# Side-chain swaps in a minibinder against a DUF4274 protein

The target is a DUF4274 domain-containing protein from Bacillales.

Target sequence: MENKDISLLEELLYNTNNEKTIRRIKNIDNPIILHCFAANYNWNNGFDIPNTILENKECDLGTGLLMFHYADGYRLLESPEEVSNSPLQEWRVFMLKLQNKIMNLTFKTQNISFSPELTKIQIFKLKKRNLNISDILIKKSPGNVIDIPKI

Starting binder sequence: SEFKKYAEKFKKAINKYLKKNPGSSRLEFILKSLNEVIESYENGDEDEEYLFAQLKRLHRAFKRLIRGV

Structure prediction before any mutation:
């Protein structure tokens, strides 16, 4: 990753103007920049920016899977009915949309690998609780592992 | 115990950030989930390996919420 890309990530991640950040993310055509941004995102800043990443046509499956787990997709895997009834509307809407896109393979590419941080006992407990959990949500996604700068 | 030491340090960190960020629904949810994991540990009704994995998962989620602030 080039120094100009790192400088761009720093500018985007530390910009306090969300509307400007959203407009700039819409125009990013490098899937690696989208992935590195998502990996460094402060999730206390809401779901408008993550949704913009998800709707960018260059968003890779691995980036979608990263956002699914970083936004606590474990809750959805563990208790889908609790998510459907959650009063956290923005989180619920984002997570259900993202899960659907992953399960339907609606992403343009699968070139960036993401490995969900799940232990064998966590996977066992999830599958015991819900036999229909799709493996695409819990297994390493296809593609190359990239170096993610810490921003 | 190692679990209890980890969980208490983590709980203190969450509460410190909640004082600075009152009304953070994401931090409040993590705290609620942490209390449920601690309760399961104290009741002895779940695998300790699993509970430790849950504790670490919640801690990573917390770190991602406070990153870059």
């Amino acid at each position: 990753m080039e120094n100009k890309d790192i400088s761009l990530l720093e500018e985007l991640l530390y910009n306090t103007n969300n509307e400007k950040t959203i407009r700039r993310i819409k125009n990013i055509d490098n899937p690696i920049i989208l992935h590195c941004f998502a990996a460094n995102y402060n999730w206390n800043n809401g779901f408008d920016i993550p949704n913009t990443i998800l709707e960018n046509k260059e968003c890779d499956l691995g980036t979608g899977l990263l956002m699914f787990h970083y936004a606590d997709g474990y809750r959805l895997l563990e208790s889908p009915e609790e998510v459907s009834n959650s009063p956290l509307q923005e989180w619920r809407v984002f997570m259900l949309k993202l899960q659907n896109k992953i399960m339907n393979l609606t992403f343009k590419t699968q070139n960036i690998s993401f490995s969900p941080e799940l232990t064998k006992i966590q996977i066992f407990k999830l599958k015991k609780r819900n036999l229909n959990i799709s493996d695409i949500l819990i297994k390493k996604s296809p593609g190359n592992v990239i170096d993610i700068p810490k921003i | 115990s190692e679990f209890k030491k980890y969980a208490e340090k983590f709980k203190k960190a969450i509460n410190k950030y909640l004082k600075k960020n009152p009304g953070s629904s994401r931090l409040e949810f993590i705290l609620k989930s942490l209390n449920e994991v601690i309760e399961s540990y104290e009741n002895g009704d779940e695998d300790e390996e699993y509970l430790f994995a849950q504790l670490k998962r919640l801690h990573r989620a917390f770190k991602r919420l406070i990153r870059g602030v």

All structures and binding effects here are computed predictions, not experimental measurements.

## Round 1: A61→R

Problem: Does A61→R improve the binder's predicted binding?

Solution: No, it drops sharply. Binder A61, in helix 3, has no steady target contact, and with arginine no reliable pose emerges. A long side chain may not fit here. The starting sequence remains the working design.

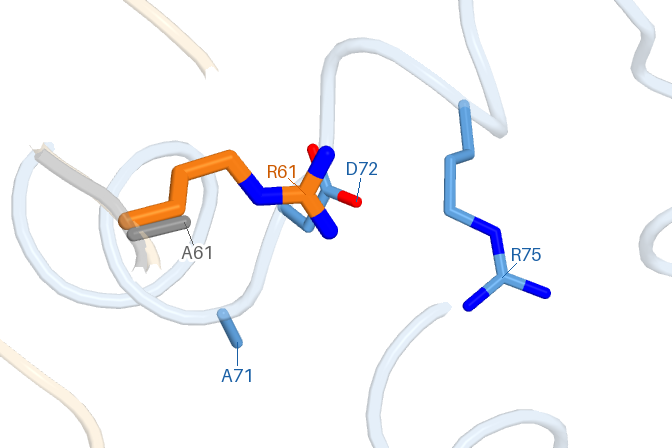
A61→R on the earlier pose near target A71, D72 and R75, with the old side chain gray, the new one orange and target residues blue. Throughout, dashed lines are the polar contacts of just the one model drawn; the text goes by what most predictions agree on, which may be fewer bonds.

## Round 2: R26→Q

Problem: What does R26→Q do to binding?

Solution: It strengthens predicted binding. In helix 2, arginine only grazes target F47, A71, D72 and W91, whereas glutamine hydrogen-bonds to target R75. Binder F29 also gains packing against target L88, and binder A61 against target D72. Removing a positive charge near R75 may help. Q26 joins the working design.

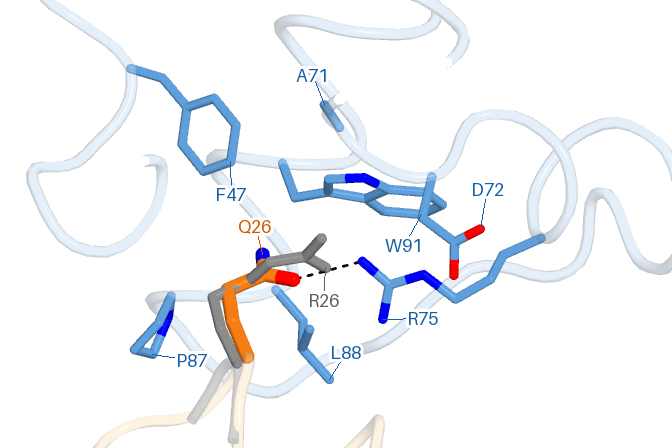
R26→Q with target F47, D72, R75 and W91.

## Round 3: R64→L

Problem: Is R64→L likely to strengthen, weaken or preserve binding?

Solution: Weaken it greatly, by this estimate. Leucine keeps this helix 3 position's backbone hydrogen bond to target W43 and its packing on Y70, but cannot form arginine's salt bridge with E117. Binder R60 also loses its hydrogen bond to that glutamate's backbone, suggesting that the two arginines work together.

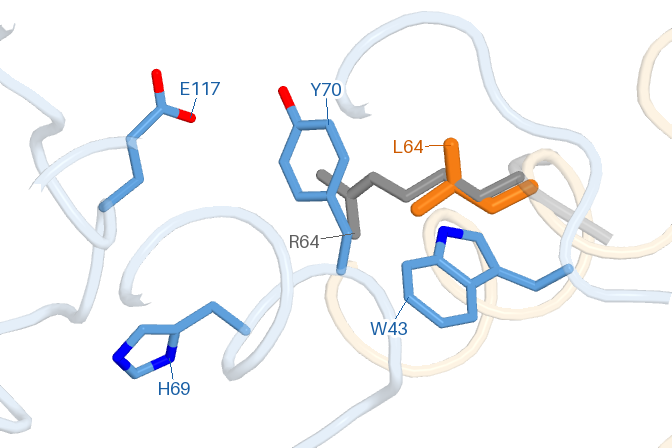
R64→L with target W43, Y70 and E117.

## Round 4: R57→M

Problem: Is binding enhanced by R57→M?

Solution: No, it is predicted to be greatly diminished. Binder R57, in helix 3, forms a salt bridge with target D72 and lies against Y74. Methionine is long but uncharged, and yields no dependable pose, so length alone seems insufficient.

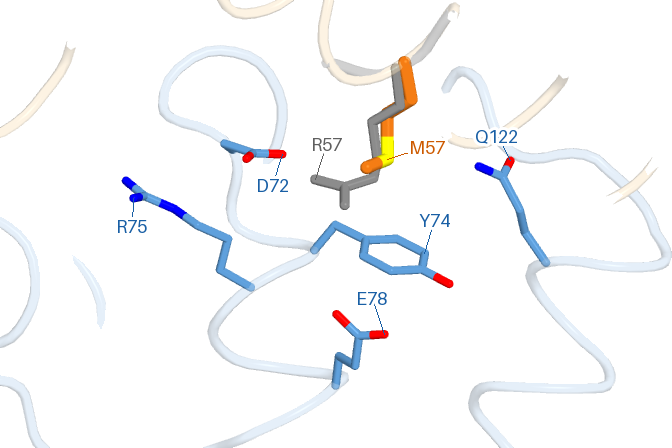
R57→M on the earlier pose, with target D72 and Y74.

## Round 5: R60→L

Problem: Does R60→L make the binder hold the target better?

Solution: No, modelled binding is worse. This helix 3 arginine packs against target E117, pairs with its charge and hydrogen-bonds to its backbone. Leucine has no polar side-chain group and merely brushes it.

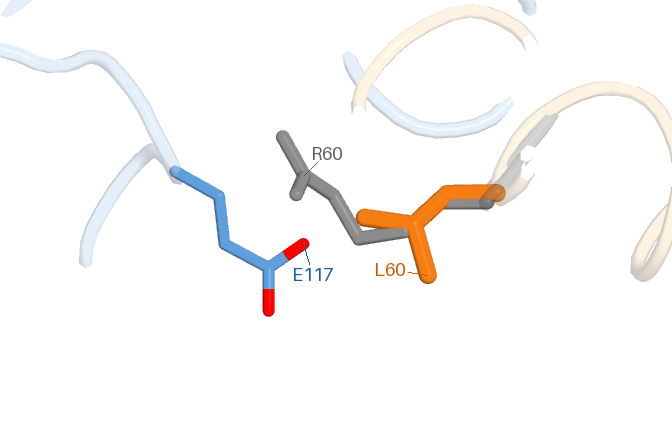
R60→L beside target E117.

## Round 6: R64→D

Problem: How does R64→D affect binding?

Solution: It severely weakens predicted binding, leaving the pose uncertain. Aspartate puts a negative charge where arginine pairs with target E117. Like leucine, it cannot make that salt bridge, and it probably adds repulsion.

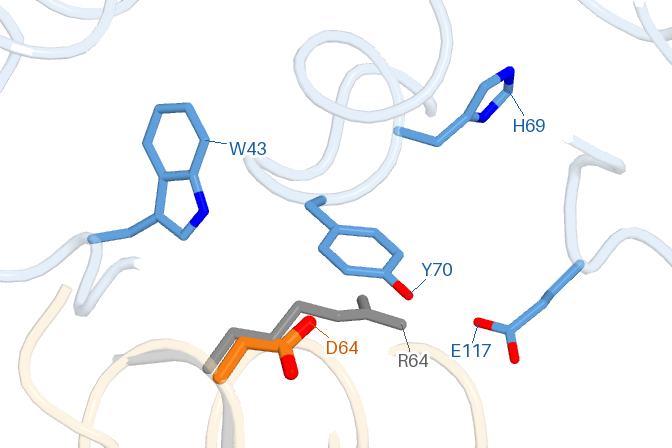
R64→D on the earlier pose, with target W43, Y70 and E117.

## Round 7: N21→T

Problem: Should N21→T strengthen, weaken or preserve binding?

Solution: Preserve it, by this estimate. Either small polar residue in this binder loop only skims target N44, so little seems at stake. The working design keeps N21.

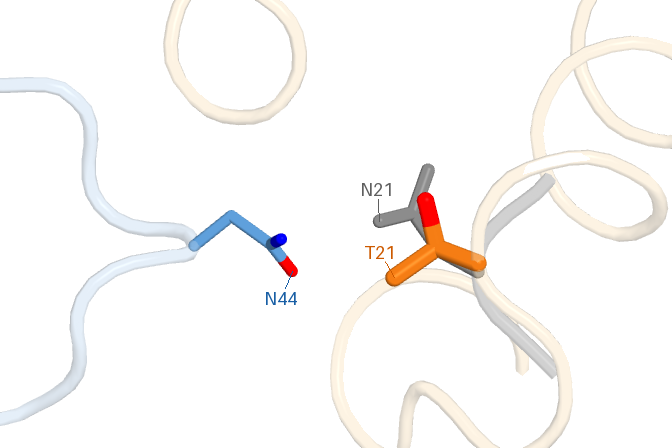
N21→T near target N44.

## Round 8: Q54→H

Problem: Does the Q54→H variant show enhanced binding?

Solution: No, computed binding is much diminished. Binder Q54, in helix 3, rests on target Y74 and hydrogen-bonds to both Y74 and Q122. Histidine gives no trustworthy pose, perhaps because its rigid ring cannot reproduce the flexible amide's geometry.

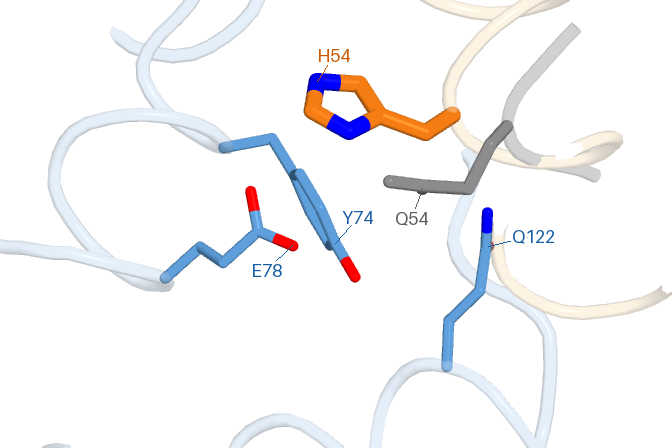
Q54→H with target Y74, E78 and Q122.

## Round 9: Q26→I

Problem: Does Q26→I tighten binding?

Solution: No, predicted binding stays about the same. Isoleucine gives up the hydrogen bond to target R75 and only grazes L88, while binder R57 ends up near the like-charged R75. The gain in round 2 may therefore owe more to removing arginine than to that hydrogen bond. Q26 stays.

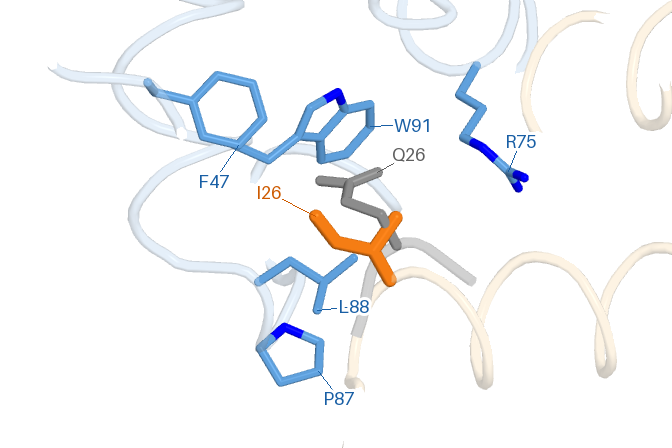
Q26→I with target F47, R75 and L88.

## Round 10: F29→E

Problem: What does F29→E do to binding?

Solution: It weakens predicted binding drastically, and no convincing pose is found. Binder F29, in helix 2, packs against target R75 and L88. Glutamate could in principle pair with R75, but this spot appears to need the ring's broad nonpolar surface.

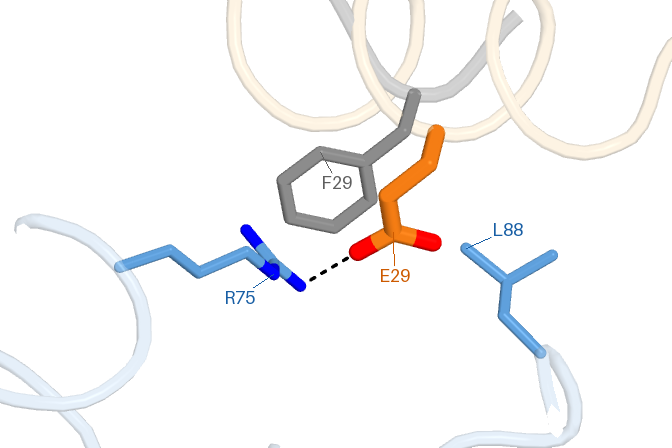
F29→E with target R75 and L88.

## Round 11: R57→E

Problem: Would R57→E strengthen, weaken or preserve binding?

Solution: Weaken it greatly, by this estimate. The binder has no well-defined pose. Reversing the charge removes the partner of target D72 and probably repels it.

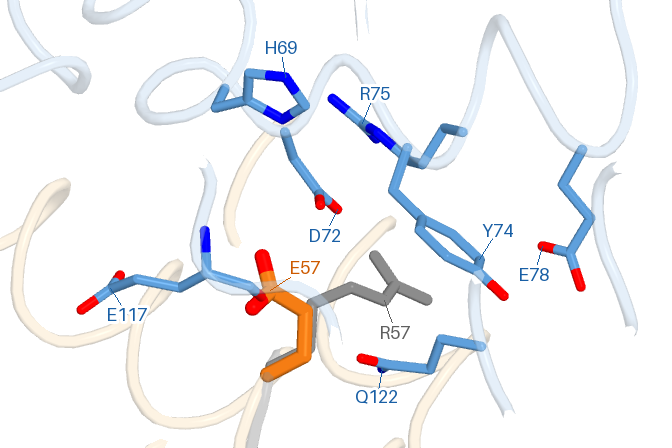
R57→E on the earlier pose, with target D72, Y74 and E78.

## Round 12: R57→P

Problem: Is binding enhanced by R57→P?

Solution: No, it is predicted to fall steeply, again without a reliable pose. Proline offers no charge for target D72 and little reach toward Y74. Lacking a backbone NH, it may also distort helix 3.

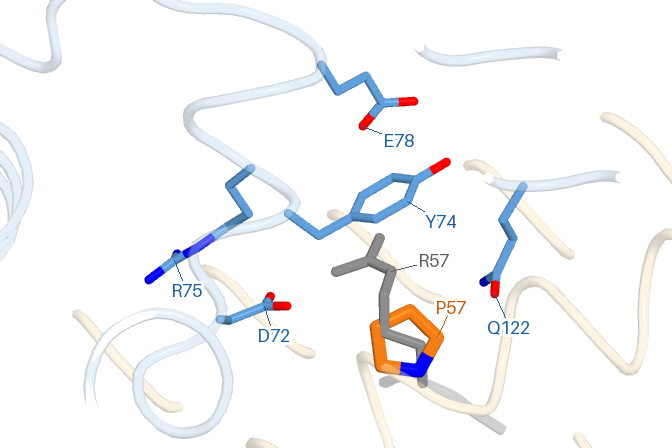
R57→P on the earlier pose, with target D72 and Y74.

## Round 13: E46→H

Problem: Does E46→H make the binder bind better?

Solution: No, modelled binding is far worse. Binder E46, in the loop before helix 3, forms a salt bridge with target K125. The variant docks differently, with histidine packing on target T16 and hydrogen-bonding to its backbone and to N45. The lost charge pair may help hold the original orientation.

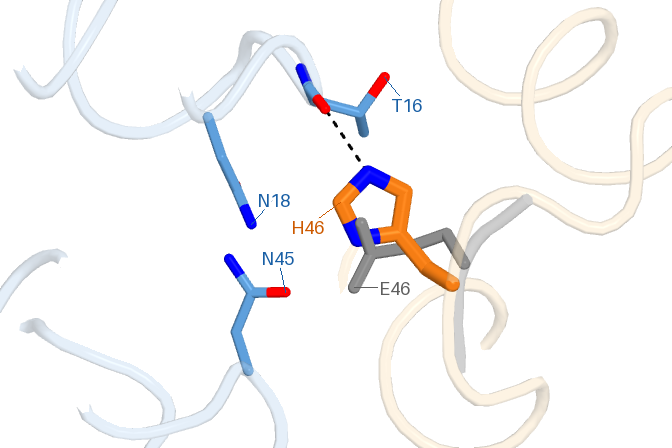
E46→H, with the old binder laid onto the new pose, near target T16 and N45.

## Round 14: K4→I

Problem: What effect does K4→I have on binding?

Solution: Nothing notable; predicted binding holds steady. Neither residue at this helix 1 position makes lasting contact with the target. K4 stays.

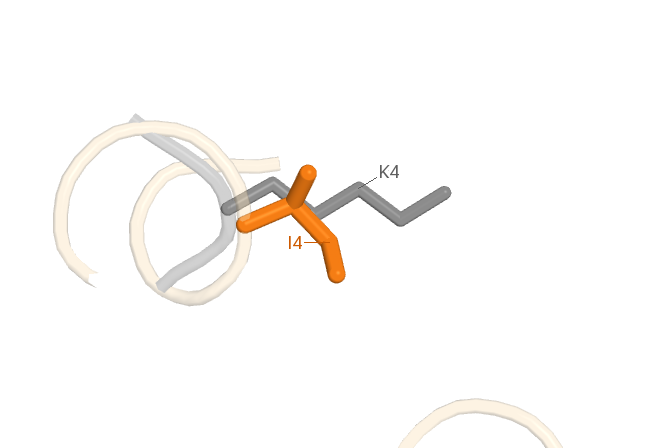
K4→I, with no target residue close enough to draw.

## Round 15: S25→D

Problem: Is S25→D expected to strengthen, weaken or preserve binding?

Solution: Strengthen it, by this estimate. In helix 2, serine hardly reaches target L88, while aspartate packs against it. The closer fit may help, although these contacts do not explain why an acid would suit a leucine neighbour. D25 joins Q26 in the working design.

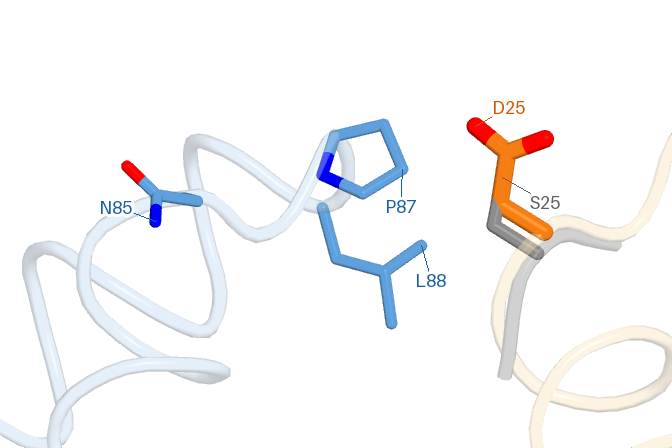
S25→D with target N85, P87 and L88.

## Round 16: E46→D

Problem: Is binding enhanced by E46→D?

Solution: No, it is essentially unaltered in the prediction. The shorter acid keeps the salt bridge with target K125, suggesting, alongside the histidine result, that charge matters more than length. Binder Q26, which in the working design now packs on target F47 and hydrogen-bonds to the W43 backbone, loses those contacts with no evident net cost. E46 stays.

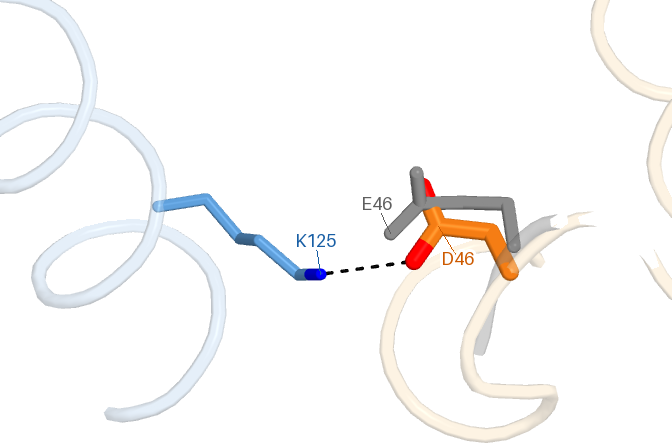
E46→D beside target K125.

## Round 17: A61→R

Problem: With D25 and Q26 in place, does A61→R improve binding?

Solution: No, predicted binding is far worse. Alanine here packs on target D72. Arginine packs on A71 and D72, forms a salt bridge with D72 and hydrogen-bonds to the Y70 backbone. These attractive contacts do not explain the loss, but crowding would fit both this result and round 1.

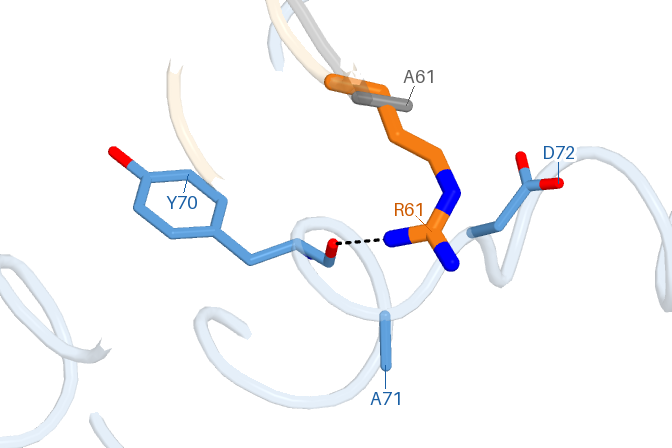
A61→R with target Y70, A71 and D72.

## Round 18: R57→Q

Problem: What does R57→Q do to binding?

Solution: It greatly weakens predicted binding, and the pose is unresolved. Glutamine can hydrogen-bond but cannot replace the salt bridge with target D72. Every replacement tried here removes the positive charge, the likeliest common cause.

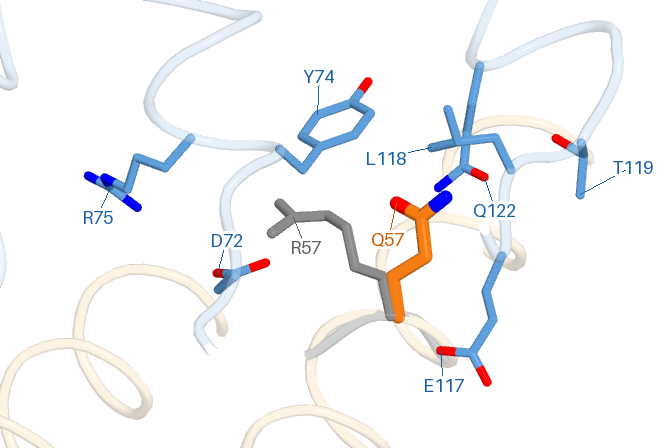
R57→Q on the earlier pose, with target D72, Y74 and Q122.

## The final design and what the target wants

The best design carries S25→D + R26→Q. It has a confidently modelled interface and is predicted to bind better than the start.

Final binder sequence: SEFKKYAEKFKKAINKYLKKNPGSDQLEFILKSLNEVIESYENGDEDEEYLFAQLKRLHRAFKRLIRGV

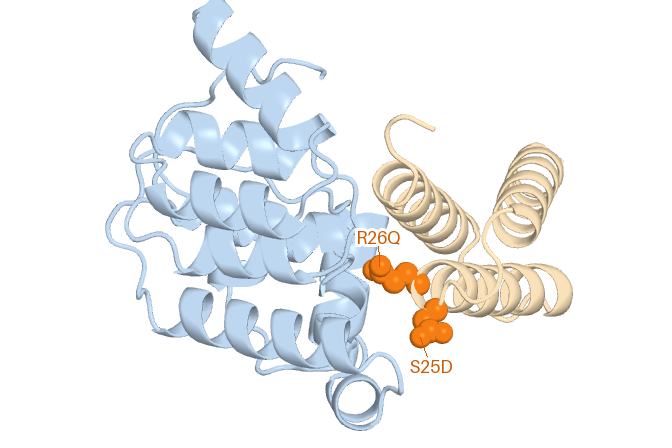
The final complex, with the target pale blue, the binder pale orange and the side chains changed by S25→D + R26→Q as orange spheres.

The predictions favor an interface carried by binder helix 3, with R57 meeting target D72, and R60 and R64 meeting target E117. They also favor glutamine at binder position 54 for target Y74 and Q122, a small alanine at 61, and either acid at 46 for target K125. In helix 2, they prefer phenylalanine at 29 against target R75 and L88, aspartate over serine at 25, and an uncharged residue at 26.

Binder Y50 and A53 contact the target around Q122, and binder L65 and R67 around N40 to N44, but their side-chain needs are untested. Binder positions 4 and 21 tolerate the swaps tried.

The predictions argue against removing or reversing the paired charges, and against histidine at binder position 54, glutamate at 29 or arginine at 61, even where a swap adds contacts.